The target is a PqqD family protein from Chloroflexota.

Target sequence: MAEKRAAKRPYPAPGYHVEELDGEILLFNMSSQKILHTNQTGALVWKLCNGERTAEEIARLLQAAYPDAAAQIGAEVPLILDSFAAEGALAWR

Starting antibody Fv: VH: QVQLVQSGAEVKKPGASVKVSCKASGYTFTLSSMHWVRQAPGQGLEWMGETEFYNGKTTYNEKFKGKATMTRDTSTSTAYMELSSLRSEDTAVYYCTIKRLFIDALAYWGQGTLVTVSS VL: DIVMTQTPLSLSVTPGQPASISCRSSQSLYSSILGNSLEWYLQKPGQSPKLLIYKASNRFSGVPDRFSGSGSGTDFTLKISRVEAEDVGVYYCFQSVKRLATFGQGTKLEIK

Folding the sequences together gives this model.
Amino acid sequence: MAEKRAAKRPYPAPGYHVEELDGEILLFNMSSQKILHTNQTGALVWKLCNGERTAEEIARLLQAAYPDAAAQIGAEVPLILDSFAAEGALAWR
Amino acid sequence: QVQLVQSGAEVKKPGASVKVSCKASGYTFTLSSMHWVRQAPGQGLEWMGETEFYNGKTTYNEKFKGKATMTRDTSTSTAYMELSSLRSEDTAVYYCTIKRLFIDALAYWGQGTLVTVSS
Amino acid sequence: DIVMTQTPLSLSVTPGQPASISCRSSQSLYSSILGNSLEWYLQKPGQSPKLLIYKASNRFSGVPDRFSGSGSGTDFTLKISRVEAEDVGVYYCFQSVKRLATFGQGTKLEIK
Repeated sequence: MAEKRAAKRPYPAPGYHVEELDGEILLFNMSSQKILHTNQTGALVWKLCNGERTAEEIARLLQAAYPDAAAQIGAEVPLILDSFAAEGALAWR
Repeated sequence: QVQLVQSGAEVKKPGASVKVSCKASGYTFTLSSMHWVRQAPGQGLEWMGETEFYNGKTTYNEKFKGKATMTRDTSTSTAYMELSSLRSEDTAVYYCTIKRLFIDALAYWGQGTLVTVSS
Repeated sequence: DIVMTQTPLSLSVTPGQPASISCRSSQSLYSSILGNSLEWYLQKPGQSPKLLIYKASNRFSGVPDRFSGSGSGTDFTLKISRVEAEDVGVYYCFQSVKRLATFGQGTKLEIK
């Protein structure tokens, strides 16, 4: 499976939205009824996937907001996006 | 560097209330949560709950619902935990701690506040 | 509730020798999105707890490389390759996958 990340901009696959239930943060698809468990970090990255930003731009925004975590952000944002994409929660444009 | 500074030790009688403060500095806390952890004398660590700084939403360990009230003041970067109807069993050290985004772990801890409940 | 069970609850180690602490969770801590949400903390005598390991195997900043974490799912291990006097204290595993975050009972490490 190839990851589509070059100059493309991730956006939510159709039908996914963030829900919070009993302290859990979920990505839920009403049509497929697929549930993906995430946390505050994953939800933050997800919300930046609006089809207007590349993966690199997303990482840079977060690094500007959290400069003391810049190395972790640089390493983890691509992995988080890969994980969402592997589950079918992201599309690319 | 991040610091969490808690209010000083308290001695209270049964039935009273206490409010512990935890002032955070050196970190952008808007999307973080403050957690509270109890340690009774000679005992292990016990997670009590968390408050999200952005929206003030609190999640409590069921054991402490009705006992603890957790709040925050974003303008002073301070979290609060109030314990009501104190009993001798509430004698413990109470820690505040911040779950840091991206490592998703309790990376920063206050020095602890001893609350002693005795008649 | 997810129950975290540590073994042993106490151990005495000759300085320079290795130590190993196990933590078992009653439910899997693995997520395809998040990985293994398991942490290790050390509370030295008279001090606040300090983070050692996050996401099962990552050392936090400033933690000596003699500390290592491993495991996945329900079974996790903290290892100290060569115990030093400054390593005495109580070690806790911790999960925060859900709102019902829980600590293990703790493992007290002493120098023999």

All structures here are predicted, and every binding outcome is inferred from them rather than measured.

## Candidate 1: L:V97F

The mutation L:V97F replaces a CDR-L3 valine that has no stable contact with the target. (H: and L: mark the antibody's heavy and light chains, target residues have no prefix, and each chain is numbered sequentially.)

Computed binding goes up. The phenylalanine packs against E24 and H37, and its backbone hydrogen-bonds to H37. L:S31 also engages H37, H:F102 reaches V77, and H:E52 no longer sits near the like charge of E20. The ring probably spans a gap that valine is too short to fill. This design becomes the baseline.

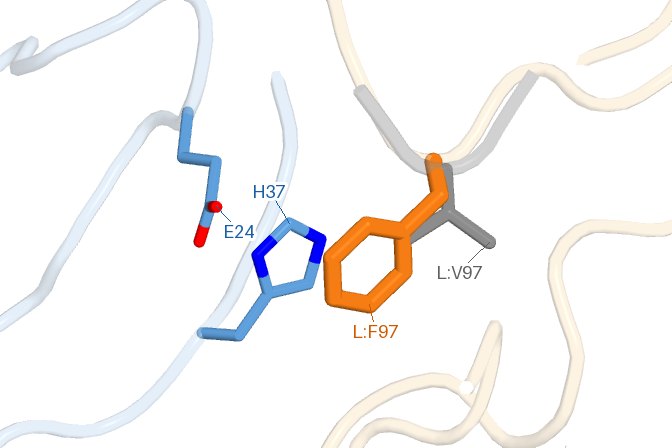
L:V97F beside E24 and H37, with the old side chain in gray, the new one in orange and target residues in blue. Here and below, any dashes link polar atoms that lie close in one sampled model; the description keeps to bonds found in a majority of the models.

## Candidate 2: H:L101Y

H:L101Y puts a tyrosine in CDR-H3, where leucine rests against Y66.

The model finds binding about as likely as before. Tyrosine leaves Y66 for Q40 and L44, while H:R100 and H:Y108 lose their hydrogen bonds to D68. Gains and losses seem to cancel, and the baseline keeps leucine.

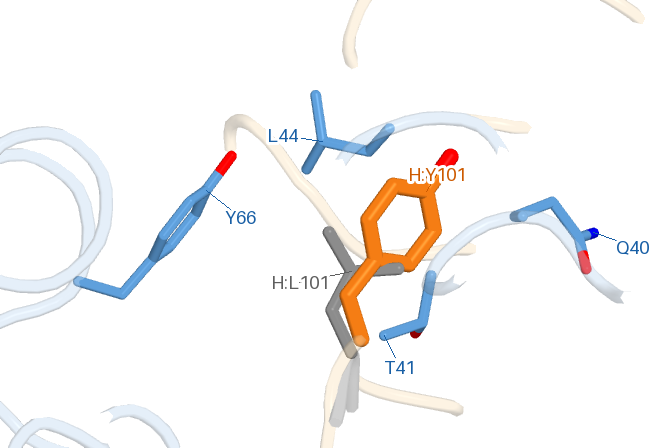
H:L101Y with Q40, T41, L44 and Y66.

## Candidate 3: H:I103V, H:D104E, L:F97M

H:I103V trims a residue that grazes Q72, H:D104E lengthens an aspartate hydrogen-bonded to N39 and T41, and L:F97M replaces the ring lying against E24 and H37.

Together they are expected to reduce affinity sharply, so none is kept. Valine still grazes Q72. Glutamate bonds to T41 but only packs against N39, and methionine finds no lasting contact. Hydrogen bonds to D68 also disappear. Losing the ring and lengthening the acid are both plausible causes, but their effects cannot be separated here.

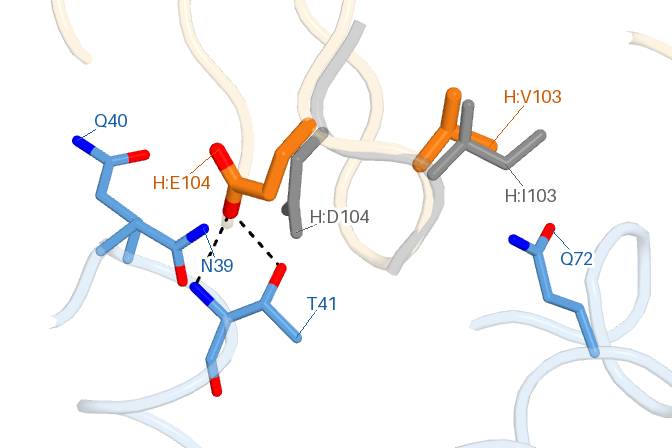
H:D104E and H:I103V near N39, Q40, T41 and Q72.

## Candidate 4: L:F97T

L:F97T exchanges the phenylalanine on E24 and H37 for a small, polar threonine.

Computed binding drops steeply. Threonine holds neither partner, L:S31 loses its bond to the H37 backbone, and H:F102 leaves V77. The H:K57 salt bridge shifts from E20 to D22. The ring appears to help seat neighboring loops as well as its own, and it stays in the baseline.

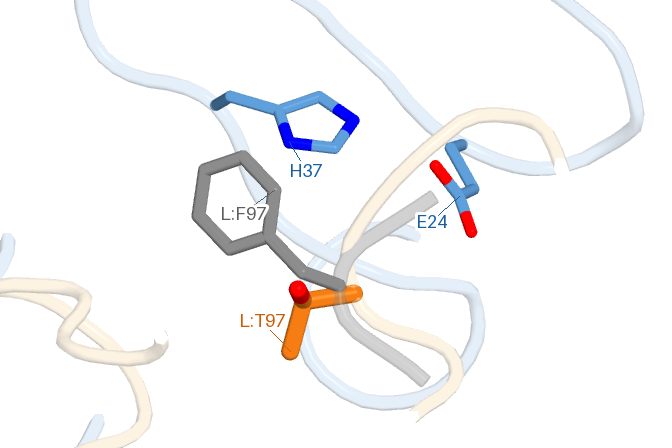
L:F97T next to E24 and H37.

## Candidate 5: H:K99L, L:S37L, L:A101S

This candidate combines H:K99L in CDR-H3, L:S37L in CDR-L1 and L:A101S in CDR-L3. None of the original residues consistently touches the target.

By the model, it is more likely to bind. Of the new residues, only L:L37 comes near, brushing H37 and N39. Elsewhere, H:S33 hydrogen-bonds to Q40, H:I103 packs against Q72, and L:S31 bonds to the H37 side chain. The benefit may come indirectly through loop positioning, with no single mutation clearly responsible. All three enter the baseline.

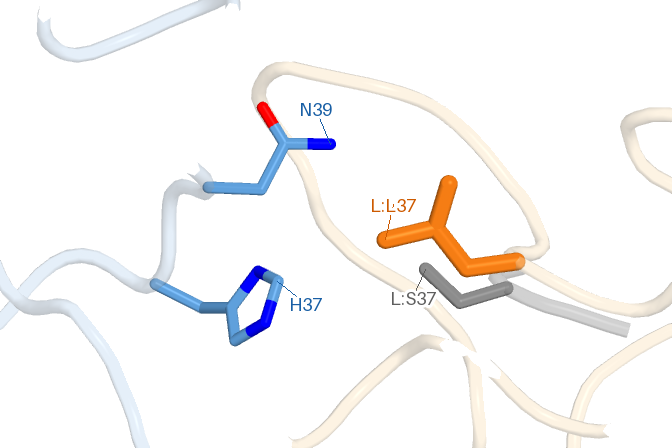
L:S37L near H37 and N39.

## Candidate 6: H:Y108L, L:L34M

H:Y108L removes a CDR-H3 tyrosine that hydrogen-bonds to D68. L:L34M changes a CDR-L1 leucine nestled against T38, N39 and I80.

The pair is expected to enhance affinity. Methionine keeps those neighbors and adds T41, while H:L108 makes no regular contact. L:I33 gains T38 and L:Y54 bonds to Q72, although H:R100 leaves A69. The longer, more flexible methionine may fit this surface better, but either mutation could account for the gain. Both are carried forward.

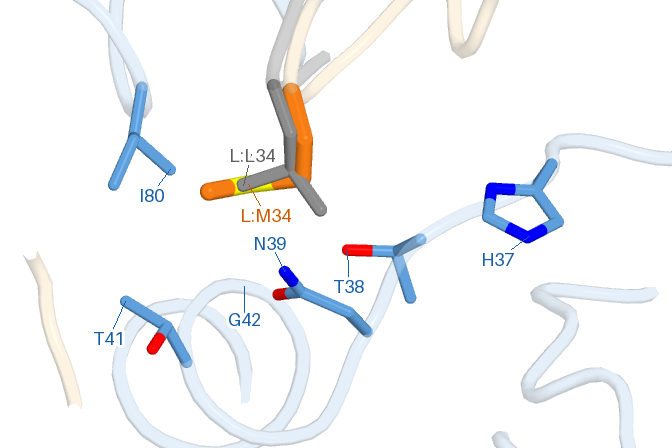
L:L34M among T38, N39, T41 and I80.

## Candidate 7: H:I103T

With H:I103T, the CDR-H3 residue lying against Q72 becomes smaller and more polar.

Computed binding holds roughly level. Threonine only skims Q72, and the hydrogen bond from H:E50 to Q40 is lost. Close packing here probably contributes little. The baseline is unchanged.

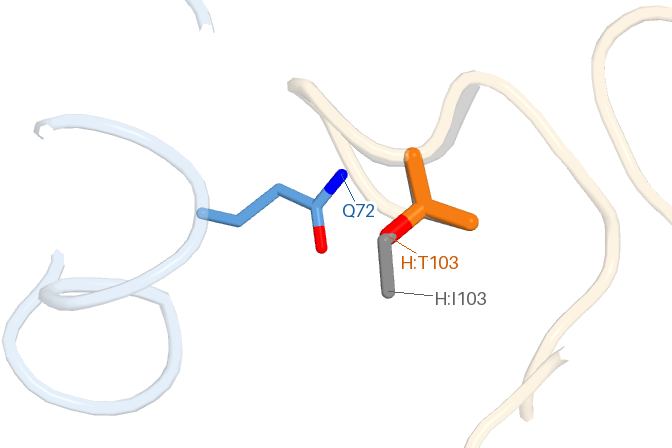
H:I103T beside Q72.

## Candidate 8: H:Y27N, H:F102H

H:Y27N replaces a CDR-H1 tyrosine resting on D68. H:F102H alters a CDR-H3 residue whose backbone bonds to T41 and which sits among T41, V45, L62, Q72, I73 and V77.

The model rates this design less likely to bind, and it is set aside. Histidine touches A69, Q72 and I73, giving up the rest of the pocket and the T41 bond. Asparagine loses D68, and L:S32 loses E87. A polar ring probably suits this largely hydrophobic pocket poorly, though H:Y27N may share the cost.

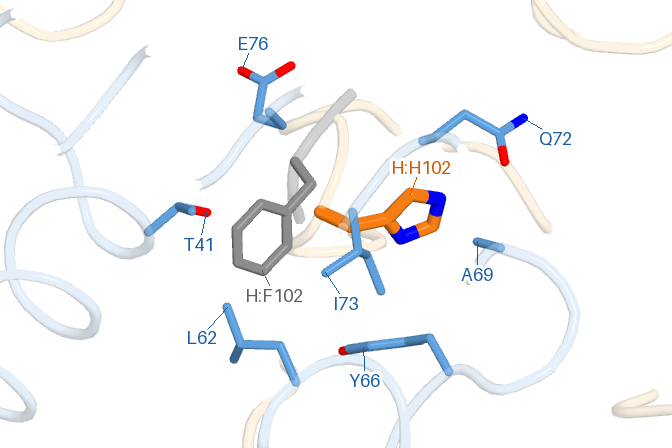
H:F102H with T41, L62, A69, Q72 and I73.

## Candidate 9: H:Y27N, L:M34Q, L:K55N

H:Y27N again replaces the tyrosine on D68. Alongside it, L:M34Q changes the methionine against T38, N39, T41 and I80, and L:K55N replaces a CDR-L2 lysine salt-bridged to E76.

Computed binding goes down. Glutamine hydrogen-bonds to T38 and N39 but lets go of T41 and I80. Neither asparagine engages the target, and H:R100 loses its salt bridge to D68. The new polar bonds seemingly cannot repay the lost packing and charge pairing. The baseline stands.

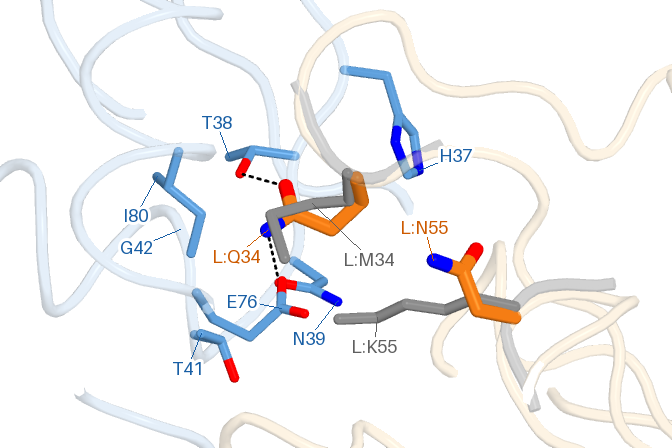
L:M34Q and L:K55N with T38, N39, T41, E76 and I80.

## Candidate 10: L:S32N

L:S32N enlarges a CDR-L1 serine that hydrogen-bonds to E87.

Little change in affinity is expected. Asparagine instead lies against L36 and bonds to the H37 backbone, as do the backbones of L:N32 and L:I33. One polar attachment seems to substitute for another, and the baseline retains serine.

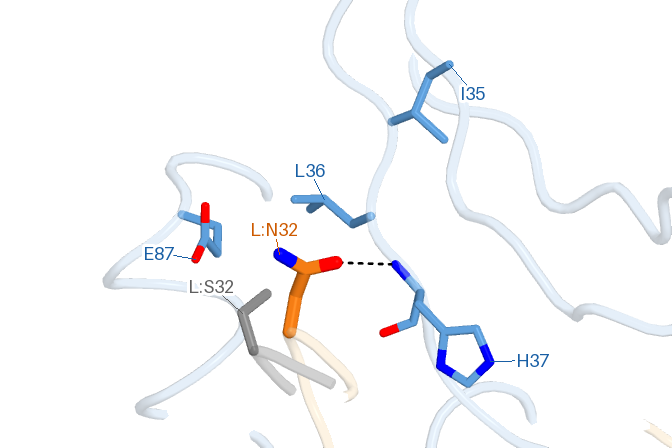
L:S32N near I35, L36, H37 and E87.

## Candidate 11: L:K98Q

L:K98Q removes the charge of a CDR-L3 lysine that pairs with D22 and leans on E24.

Binding is about equally likely, by the model. Glutamine stays against E24 and hydrogen-bonds to it, while the D22 salt bridge and the bond from H:E50 to Q40 vanish. A neutral donor may be enough for this acidic patch. The mutation is not adopted.

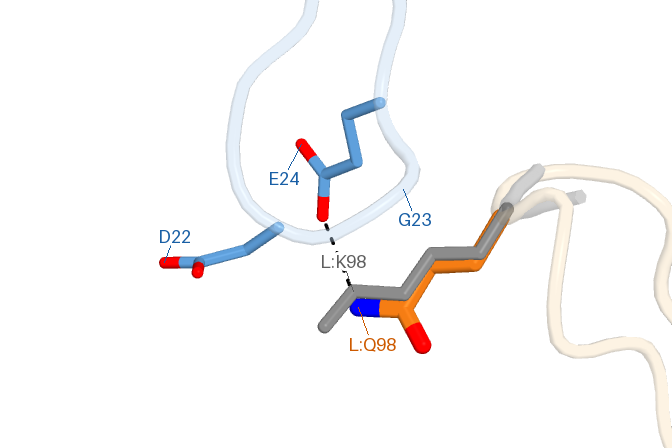
L:K98Q beside D22, G23 and E24.

## Candidate 12: L:M34G, L:S96N

L:M34G deletes the side chain that meets T38, N39, T41 and I80. L:S96N changes a CDR-L3 serine with no regular target partner.

These mutations are expected to reduce affinity, and both are dropped. Glycine scarcely reaches N39, and L:N96 remains unengaged. H:D104 and L:S32 gain contacts, but H:Y27, H:E50 and H:I103 lose theirs. The space left by methionine is the likelier cause, although an indirect effect of L:S96N is possible.

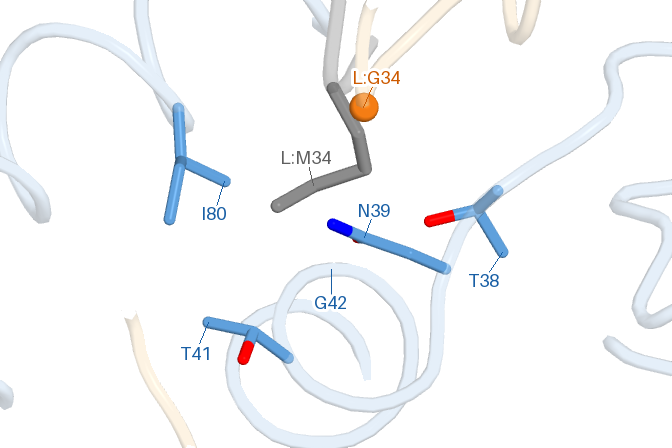
L:M34G with T38, N39, T41, G42 and I80.

## Candidate 13: L:F97D

L:F97D places an aspartate where phenylalanine covers E24 and H37.

Computed binding falls. Aspartate settles on neither residue, L:S31 loses packing and a hydrogen bond with H37, and H:E50 loses Q40. Repulsion from E24 is conceivable, but neutral threonine fares even worse, so the missing ring is the simpler explanation. Phenylalanine stays.

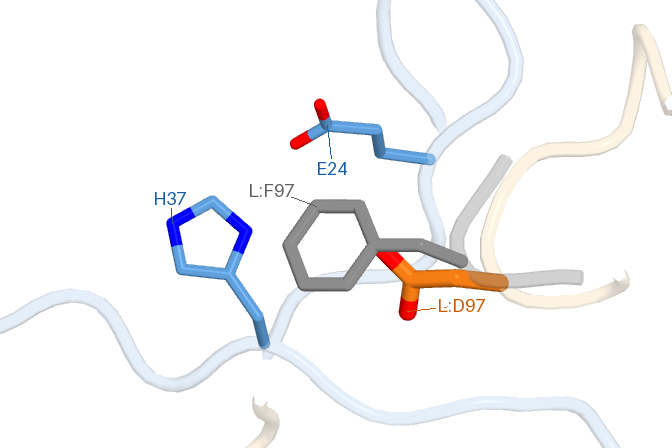
L:F97D next to E24 and H37.

## Candidate 14: H:Y27K, H:R100K

H:Y27K and H:R100K both change partners of D68. The tyrosine rests against it, while the arginine forms a salt bridge with it and bonds to its backbone.

Expected affinity is about the same, so the baseline remains. H:K27 has no persistent contact, H:K100 lies against A69, and L:Y54 loses its bond to Q72. The D68 contacts thus look dispensable, which hints that the mutations accompanying H:Y27N matter more in candidates 8 and 9.

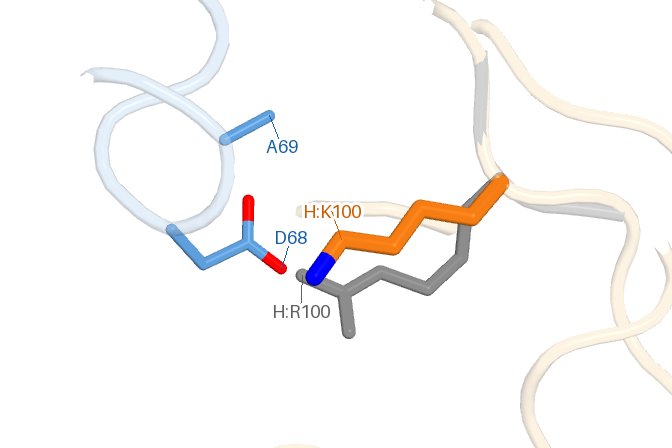
H:R100K near D68 and A69.

## Candidate 15: H:L31M

H:L31M swaps the CDR-H1 leucine on Y66 for methionine.

Computed binding hardly moves. Methionine makes the same contact, suggesting that either nonpolar side chain serves here. The baseline keeps leucine.

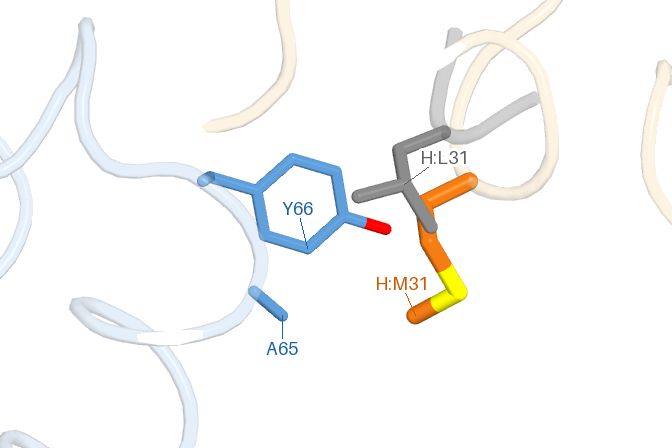
H:L31M beside A65 and Y66.

## Candidate 16: H:D104H, L:S32D, L:I33L

H:D104H replaces the aspartate bonded to N39 and T41, and L:S32D the serine bonded to E87. L:I33L reshapes a side chain set against L36, T38, S83 and F84.

By the model, this design is far less likely to bind, and it is discarded. The antibody cannot be placed reliably on the target, so no contacts explain the result. Histidine may disrupt the N39 and T41 bonds, and the new aspartate may repel E87, but both ideas are conjecture.

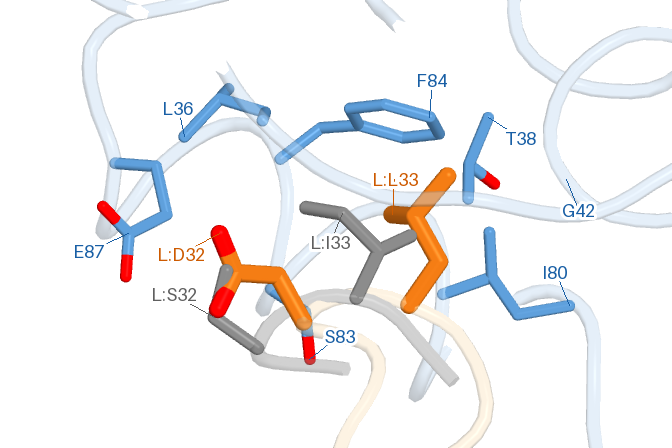
L:I33L and L:S32D laid onto the baseline's pose, near L36, T38, S83, F84 and E87.

## The resulting design

Candidate 6 is the best overall, carrying H:K99L, H:Y108L, L:L34M, L:S37L, L:V97F and L:A101S. Its computed binding is far above that of the starting antibody, and its interface is predicted with confidence.

Final antibody Fv: VH: QVQLVQSGAEVKKPGASVKVSCKASGYTFTLSSMHWVRQAPGQGLEWMGETEFYNGKTTYNEKFKGKATMTRDTSTSTAYMELSSLRSEDTAVYYCTILRLFIDALALWGQGTLVTVSS VL: DIVMTQTPLSLSVTPGQPASISCRSSQSLYSSIMGNLLEWYLQKPGQSPKLLIYKASNRFSGVPDRFSGSGSGTDFTLKISRVEAEDVGVYYCFQSFKRLSTFGQGTKLEIK

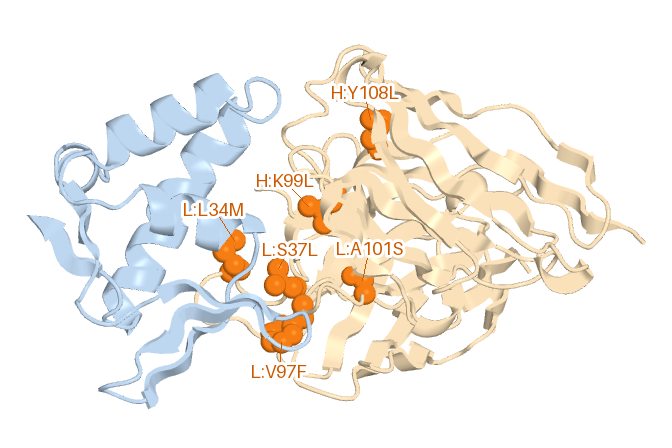
The final complex, with the target in pale blue, the antibody in pale orange and side chains that differ from the start as orange spheres.

## What the predictions favor

The clearest preference is for phenylalanine at L:97, against E24 and H37. Valine, threonine and aspartate each give lower computed binding when that is the only difference.

Evidence from combined mutations favors a hydrophobic ring at H:102, in the pocket lined by V45, L62, I73 and V77, and a long nonpolar side chain at L:34, spanning T38, N39, T41 and I80. It also points to a short hydrogen-bond acceptor, aspartate, at H:104 for N39 and T41. L:I33 against F84 and L:K55 opposite E76 may help too, though neither is tested alone.

Other sites are more forgiving. The model tolerates leucine or methionine at H:31, serine or asparagine at L:32, lysine or glutamine at L:98, and the single substitutions tried at H:101 and H:103. Contacts with D68 appear optional.

The predictions argue against removing the ring at L:97 and, less directly, against polar residues at H:102 or L:34, glycine at L:34, and larger replacements for H:D104.